The binder covered a mostly helical surface on the DUF2019 domain-containing protein from Cystobacterineae. One side of this surface was largely polar, while the other combined a tyrosine and small nonpolar residues with lysines and a loop at the end of the chain. The binder was a nanobody (VHH), and residues are numbered sequentially along each chain, not by an antibody scheme. All structures were computed, and every statement about binding is a prediction from a modelled interface, not a measurement.

Target sequence: MIARKFQKATSEELVEEYARAAVDYERALNAADSRTANRAQDRLTEAYRELRNRAAASMLLPLLQSEDEIIRSFVATHALEFAPEHGEPVLLWLAGRPGPHRTPAKYALKAWREGTLKFP

Starting nanobody: EVQLVESGGRLVRTGGSLRLSCAASGSTSSIMSVGWFRQAPGKEREVVALINLEEDYTWHADFVKGRFTISRDNAKNTVYLQMNSLKPEDTAVYYCAAFDVESAELYWGQGTQVTVSS

This is the structural model for those sequences.
């Protein structure tokens, strides 16, 4: 069902779903609803997988400029797989500032530099 | 998929002690790190303590250093937060989160409420 729905979505619609899922994730965490947050992350991951299957993951790169740091955080992490020259600087920036995105950025960078990070 | 369940939060008096547990289930072999985070009403979620399960390295935020200790029991797939010398400002919902290197994802537990009264 979910995979069939994404197969009919345009790549532009998948980028929109990716961004929407990222915002839903952060909203759910702020509301102390971790189950909804984890499900939103699953939605985001499925959109990423489908974009990658279409060789269209680069369509996420403009989201590195999003005003919403949660969107930047997710895209920069996935960009380590397909465009690390764009993803790494954003993760370094996030890792160097206080706030909720510092620790996830540090972990992704550490695992990636050590060669142990894999992607969904 | 990893599932995390926190427990142990309750009401305690200033100066009291409490131990929180974070039990992990599911696909836990690829978990690199576990952290304790907290969120007080109207504030952003902040990191309290981290443990790297591969390197056996721990880190604690300055505002809890000397009072809180993160630890683990691998036999039980459980990470703990021992909280001593509790203050009213420690009142928050405490969450554990696990970083999975196989998916580059951070999974969250449901949280457990800690309330410190004067």
């Amino acid at each position: 069902m979910i995979a069939r729905k994404f197969q009919k979505a345009t790549s532009e619609e998948l980028v929109e779903e990716y961004a929407r899922a990222a915002v839903d994730y952060e909203r759910a965490l702020n509301a102390a609803d971790s189950r909804t947050a984890n499900r939103a992350q699953d939605r985001l991951t499925e959109a990423y997988r489908e974009l990658r299957n279409r060789a269209a993951a680069s369509m996420l790169l403009p989201l590195l400029q999003s005003e919403d740091e949660i969107i930047r955080s997710f895209v920069a992490t996935h960009a380590l797989e397909f465009a690390p020259e764009h993803g790494e600087p954003v993760l370094l920036w996030l890792a160097g500032r206080p706030g909720p995105h510092r620790t996830p950025a540090k972990y992704a960078l550490k695992a990636w530099r050590e060669g142990t990070l894999k992607f969904p | 998929e990893v599932q995390l369940v926190e427990s142990g939060g309750r009401l305690v008096r200033t100066g009291g002690s409490l131990r929180l547990s974070c039990a992990a289930s599911g696909s836990t072999s690829s978990i690199m790190s576990v952290g304790w985070f907290r969120q007080a009403p109207g504030k952003e979620r902040e990191v309290v303590a981290l443990i790297n399960l591969e390197e056996d390295y721990t880190w604690h935020a300055d505002f809890v250093k000397g009072r809180f200790t993160i630890s683990r029991d691998n036999a039980k797939n459980t990470v703990y937060l021992q909280m001593n010398s509790l203050k009213p400002e420690d009142t928050a919902v405490y969450y554990c989160a696990a970083f999975d290197v196989e998916s580059a994802e951070l999974y969250w537990g449901q949280g457990t409420q800690v309330t410190v009264s004067s």

At the start, the nanobody's CDR3 loop spanned both sides of the site, with F99 against target Y107, A108 and L117, and E105 against target Q41. CDR1 residues M32 and S33 also met target Y107, and framework W108 lay on target L29. Both chains had a tyrosine at position 107.

## Round 1: V101T

The CDR3 mutation V101T decreased predicted affinity. Like valine, threonine rested on target A111 and made a backbone hydrogen bond to target K118, so the contacts did not explain the loss. The two side chains have similar shapes, and exchanging a methyl for a hydroxyl may have been unfavorable beside a nonpolar surface. Valine was kept.

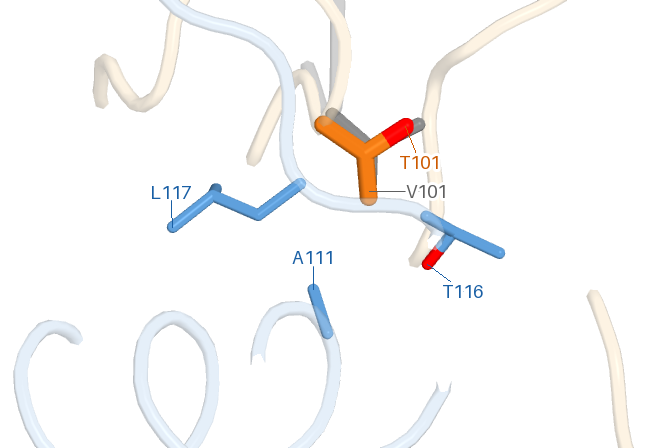
V101T beside target A111, T116 and L117, with the old side chain in gray, the new one in orange and target residues in blue. Here and below, any dashes link polar atoms that lie close in one sampled model; only those that persist from model to model count as bonds in the text.

## Round 2: E102Y and Y107T

With E102Y and Y107T in CDR3, the modelled interface deteriorated sharply, and neither mutation was retained. Binder E102 had formed a salt bridge with target K118, which neutral tyrosine cannot do, while binder Y107 had only grazed target N38, Q41 and D42. The variant could not be placed reliably on the target, and either mutation could have been responsible.

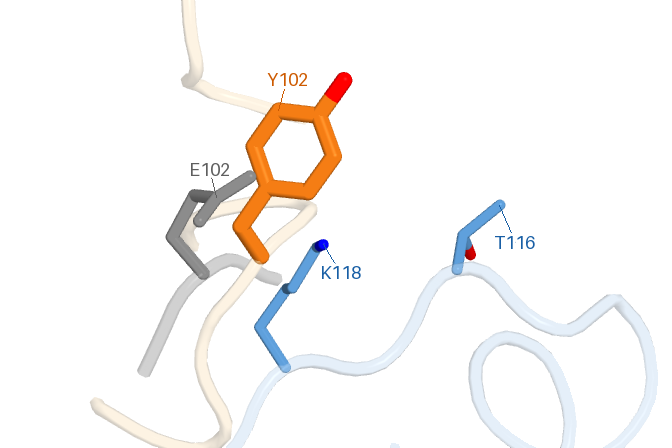
E102Y with target T116 and K118.

## Round 3: S33A and E102R

Pairing S33A in CDR1 with E102R left predicted affinity essentially unchanged. Alanine lay against target Y107 as serine had. Arginine gave up the salt bridge to target K118 but still leaned on that lysine. Elsewhere, binder M32 reached target A111, binder A104 moved from target L117 to F74 and T77, and binder E105 lost its hold on target Q41 and T45. The salt bridge appeared dispensable in this combination, but the starting sequence remained the best design so far.

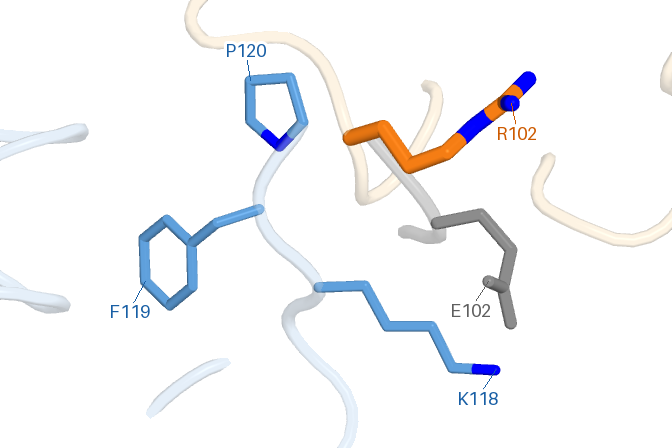
E102R with target K118, F119 and P120.

## Round 4: L50I and Y107G

Predicted affinity decreased steeply with L50I in CDR2 and Y107G in CDR3, and the pair was dropped. Binder L50 had rested on target T103, but the new contacts were too uncertain to interpret. Isoleucine branches closer to the backbone, and glycine removes a ring and adds flexibility, so either could have disturbed the binding surface.

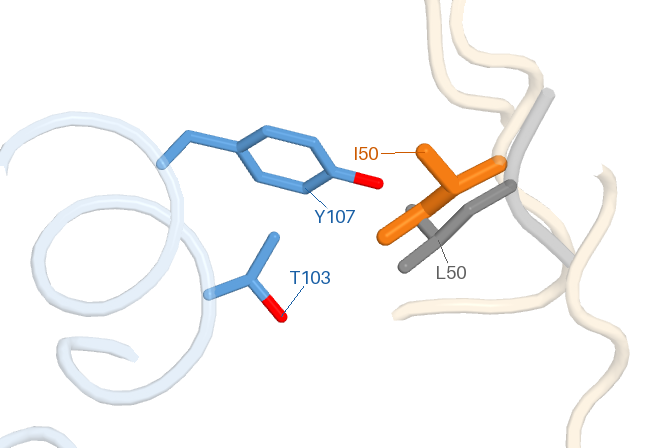
L50I with target T103 and Y107.

## Round 5: S103V

The modelled interface deteriorated with S103V in CDR3. Serine had brushed target K118, F119 and P120, and valine made similarly faint contact with target Q41 and K118. Binder Y107 gained a hydrogen bond to target D42, but binder A104 left target L117. The branched side chain may have shifted the loop without finding a nonpolar partner. Serine stayed.

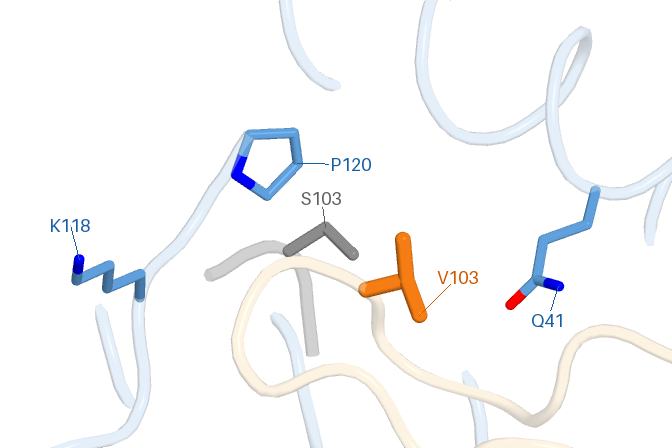
S103V with target Q41, K118 and P120.

## Round 6: L106S

L106S in CDR3 caused a large decrease in predicted affinity and was discarded. Leucine had hydrogen-bonded to target Q41 through its backbone, which serine could also do in principle, yet no dependable binding arrangement emerged. That contact therefore did not explain the result. The hydrophobic side chain may have helped hold CDR3 in shape.

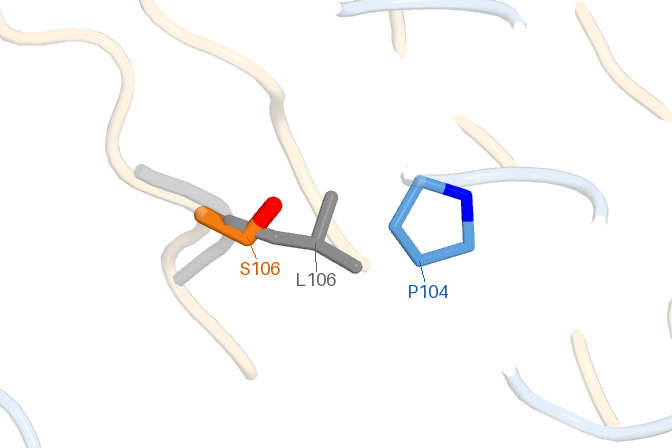
L106S near target P104, with the variant laid onto the earlier design's pose.

## Round 7: E55D and A104G

Together, E55D in CDR2 and A104G in CDR3 decreased predicted affinity. Binder E55 had formed a salt bridge with target K110, close to the like-charged target E114, whereas the shorter aspartate held no stable contact. Glycine lacked the methyl that alanine had set against target L117 and only skimmed target T77 and P104. Either loss of reach could have mattered, and both mutations were set aside.

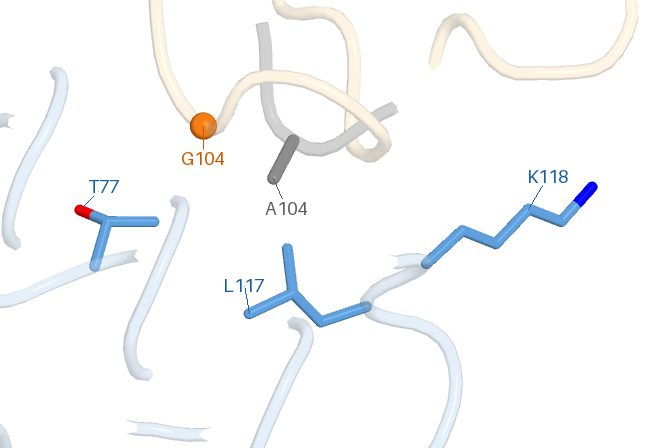
A104G with target T77, L117 and K118.

## Round 8: V101I

With V101I, the modelled interface deteriorated markedly. The backbone hydrogen bond to target K118 survived, but the side chain no longer sat on target A111, and binder F99 lost contact with target L117. Alongside V101T, this suggested a position sensitive to both size and polarity, where even one added carbon could displace nearby packing. Valine was again kept.

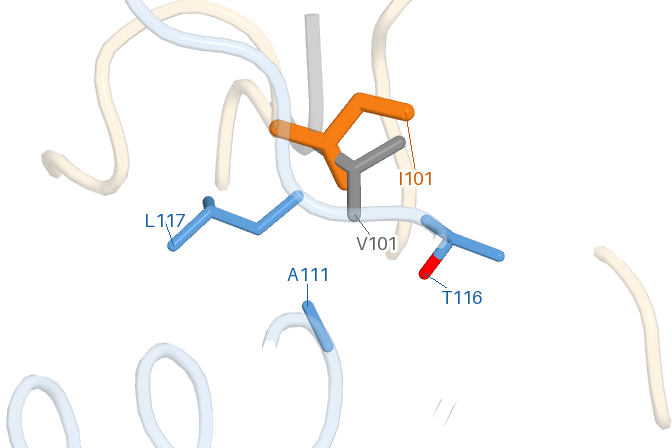
V101I with target A111, T116 and L117.

## Round 9: M32L and A104V

Combining M32L in CDR1 with A104V greatly decreased predicted affinity. Methionine had lain against target Y107, which the branched, less flexible leucine scarcely reached. Valine met target F74, T77 and H78 in place of L117, and binder F99 came away from target A108 and L117. The new packing apparently did not offset these losses, and the starting sequence was still the best design so far.

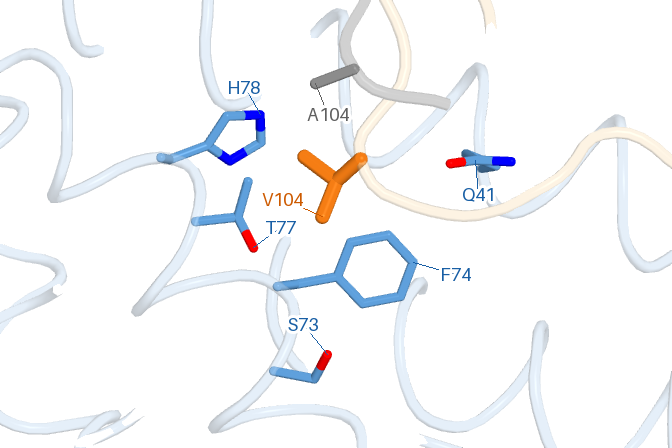
A104V with target F74, T77 and H78, with the old binder laid onto the new pose.

## Round 10: E105Y

The CDR3 mutation E105Y improved the modelled interface. Glutamate had touched target Q41 and hydrogen-bonded to target T45, but it placed a negative charge near target D42. Tyrosine settled among target Y25, I70, S73, F74 and P104. It hydrogen-bonded to target H101 and the backbone of target P100, and its own backbone bonded to target Q41. Binder M32 also reached target A111, and binder A104 shifted from target L117 to F74 and T77.

The gain probably reflected relief of charge repulsion, filling of a largely hydrophobic pocket, or both. This variant became the best design so far.

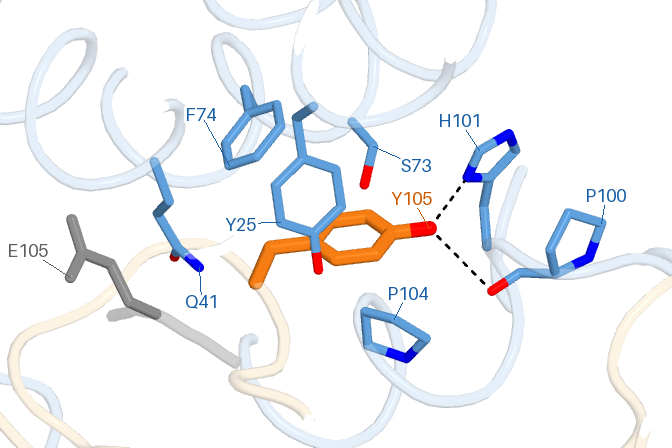
E105Y with target Y25, Q41, F74, P100, H101 and P104, with the old binder laid onto the new pose.

## Round 11: L50E and Y105L

Predicted affinity increased when L50E and Y105L were introduced into that design. Binder L50 had been resting on target T103 and Y107. Glutamate stayed against target Y107, added a hydrogen bond to it and formed a salt bridge with target K106. At binder position 105, leucine gave up the tyrosine's hydrogen bonds but remained an uncharged partner for target Q41 and F74. Binder A104 returned from target F74 and T77 to L117, and binder E102 no longer lay against target K118.

The new charge pairing was a plausible source of the gain, although neither mutation was tested alone. Both were carried forward in the new best design so far.

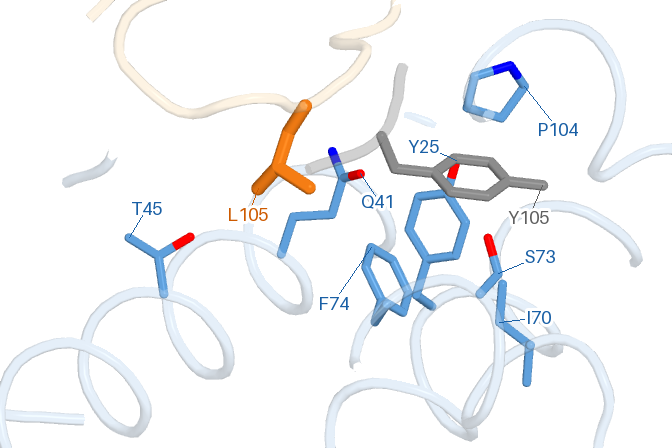
Y105L with target Y25, Q41, I70, F74 and P104.

## Round 12: E50A and A104L

The modelled interface deteriorated severely with E50A and A104L, and neither was adopted. The variant had no reliable placement. Alanine could not reproduce the glutamate's polar bonds to target K106 and Y107, and leucine may have been too bulky for the space that binder A104 occupied beside target L117.

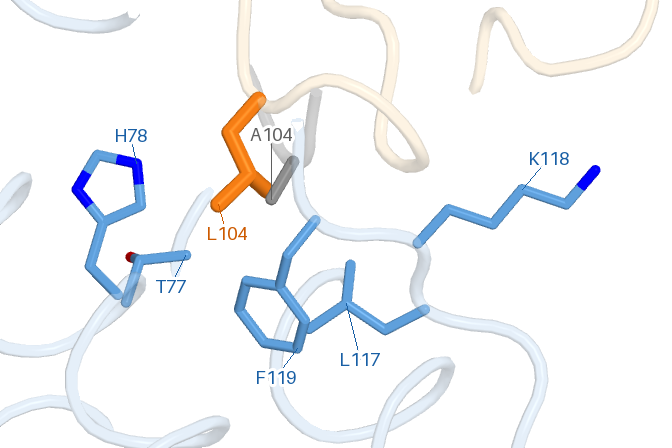
A104L with target T77, H78, L117, K118 and F119.

## Round 13: S33R and Y107G

A large decrease in predicted affinity followed S33R and Y107G. In the best design so far, binder S33 touched target Y107 and binder Y107 lay on target N38. Arginine may have crowded the target tyrosine, or glycine may have loosened CDR3, but the modelled complex was too uncertain to distinguish these. The pair was rejected.

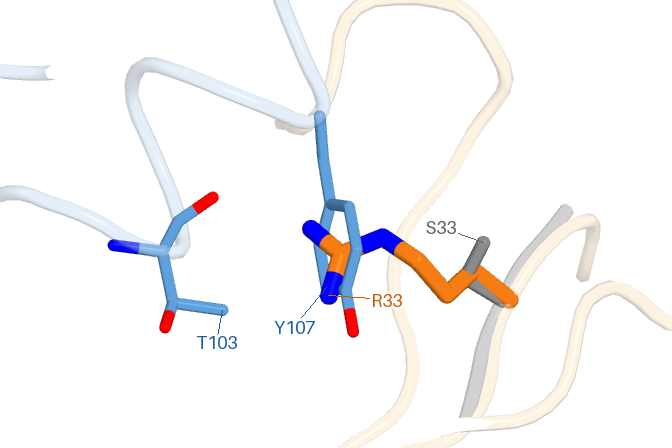
S33R near target T103 and Y107, with the variant laid onto the earlier design's pose.

## Round 14: E50L and A104V

With E50L and A104V, predicted affinity decreased sharply, and the best design so far stood. Restoring leucine removed the charge that had paired with target K106, and valine added bulk beside target L117. No trustworthy complex was obtained. Earlier designs had accommodated L50, which cast some suspicion on valine, although those designs also differed at binder position 105.

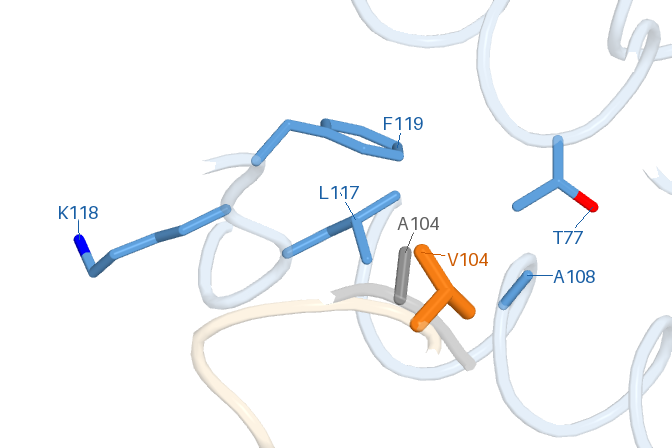
A104V with target T77, A108, L117, K118 and F119.

## Round 15: F99I

The single CDR3 mutation F99I made the modelled interface deteriorate greatly. Phenylalanine had bridged target Y107, A108 and L117, whereas isoleucine reached only the tyrosine. Binder E50 lost its salt bridge, the backbone bond to target K118 passed from binder V101 to E102, and binder A104 moved from target L117 to A108. The ring thus appeared to position the surrounding loop, and it was retained.

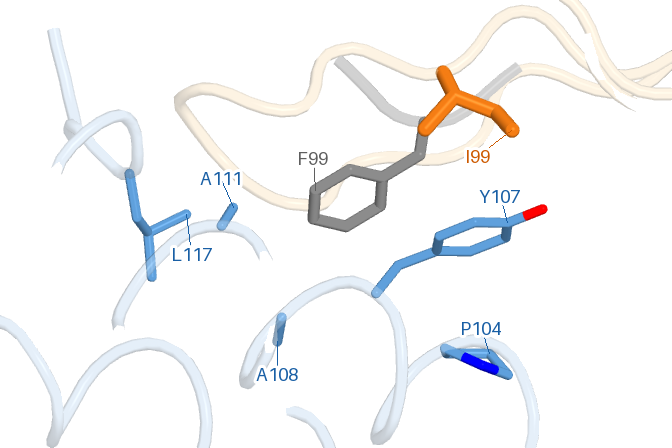
F99I with target Y107, A108, A111 and L117.

## Round 16: F99L

F99L decreased predicted affinity by a wide margin and was not kept. Leucine held on to target Y107 but missed target A108 and L117. Binder L106 lost contact with target Y107, and framework R45 and Q110 left target S34. New hydrogen bonds from binder R45 to the backbone of target L29 and from binder E50 to target T103 did not compensate. Both aliphatic replacements suggested that hydrophobicity was insufficient without the reach and flat face of the ring.

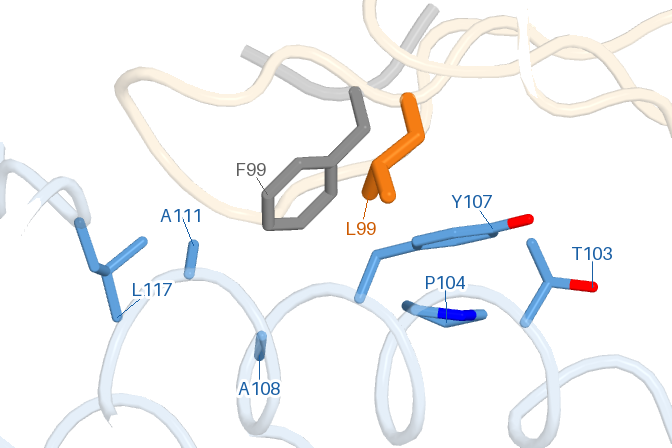
F99L with target T103, Y107, A108 and L117.

## Round 17: S33Y and A104N

With S33Y and A104N, the modelled interface deteriorated strongly. Tyrosine touched target T103 as well as Y107, and asparagine kept target L117 while adding target T77 and a hydrogen bond to the backbone of target K118. These local gains did not explain the outcome. However, framework Q110 lost contact with target S34 and R35, so the larger side chains may have shifted the nanobody on the site. Neither was carried forward.

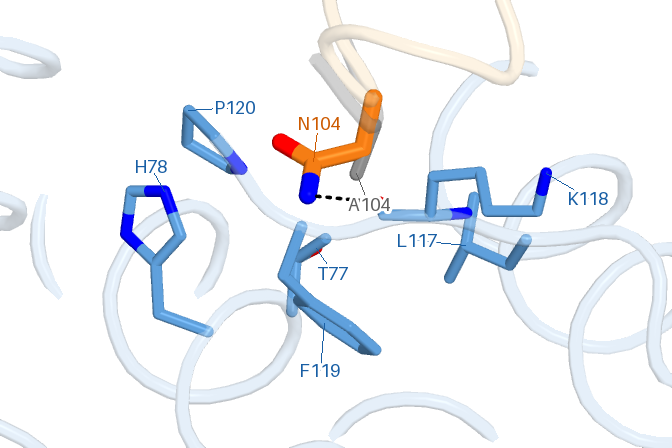
A104N with target T77, H78, L117 and K118.

## The resulting design

The best design overall came from round 11 and differed from the start by L50E and E105L. Its predicted affinity was far higher than that of the starting nanobody, and its interface was modelled with confidence.

Final nanobody: EVQLVESGGRLVRTGGSLRLSCAASGSTSSIMSVGWFRQAPGKEREVVAEINLEEDYTWHADFVKGRFTISRDNAKNTVYLQMNSLKPEDTAVYYCAAFDVESALLYWGQGTQVTVSS

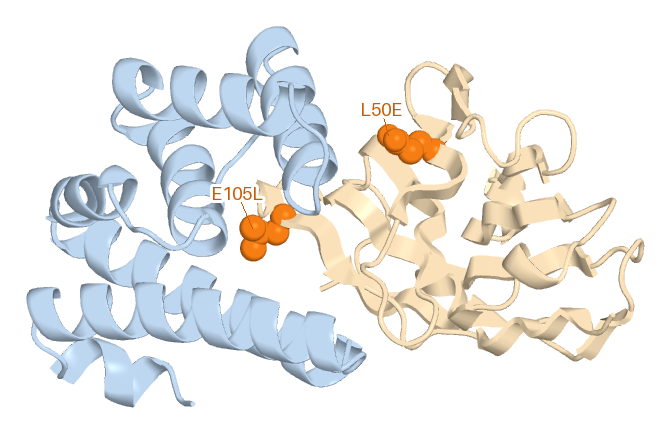
The whole final complex, with the target in pale blue, the binder in pale orange and the side chains that differ from the start as orange spheres.

## What the predictions favored

The predictions favored a closely fitted CDR3, with phenylalanine at binder position 99 spanning target Y107, A108 and L117, valine at 101 beside the target's terminal loop, and leucine at 106. At binder position 105, they preferred an uncharged side chain reaching target F74 to an acid near target D42. Tyrosine helped on its own, and leucine served in combination with glutamate at 50, which engaged target K106 and Y107. Around this core, binder M32 and S33 covered target Y107, binder E55 paired with target K110, and framework W108 met target Y25, L29 and N38, although W108 was never varied.

Single mutations argued against leucine or isoleucine at binder position 99, threonine or isoleucine at 101, valine at 103 and serine at 106. Paired mutations gave less certain grounds for avoiding large residues at 33, shortening E55, or replacing binder M32, A104 or Y107. Overall, the models favored matching the target's charges and filling the pocket beside target F74 while preserving the fit around binder F99.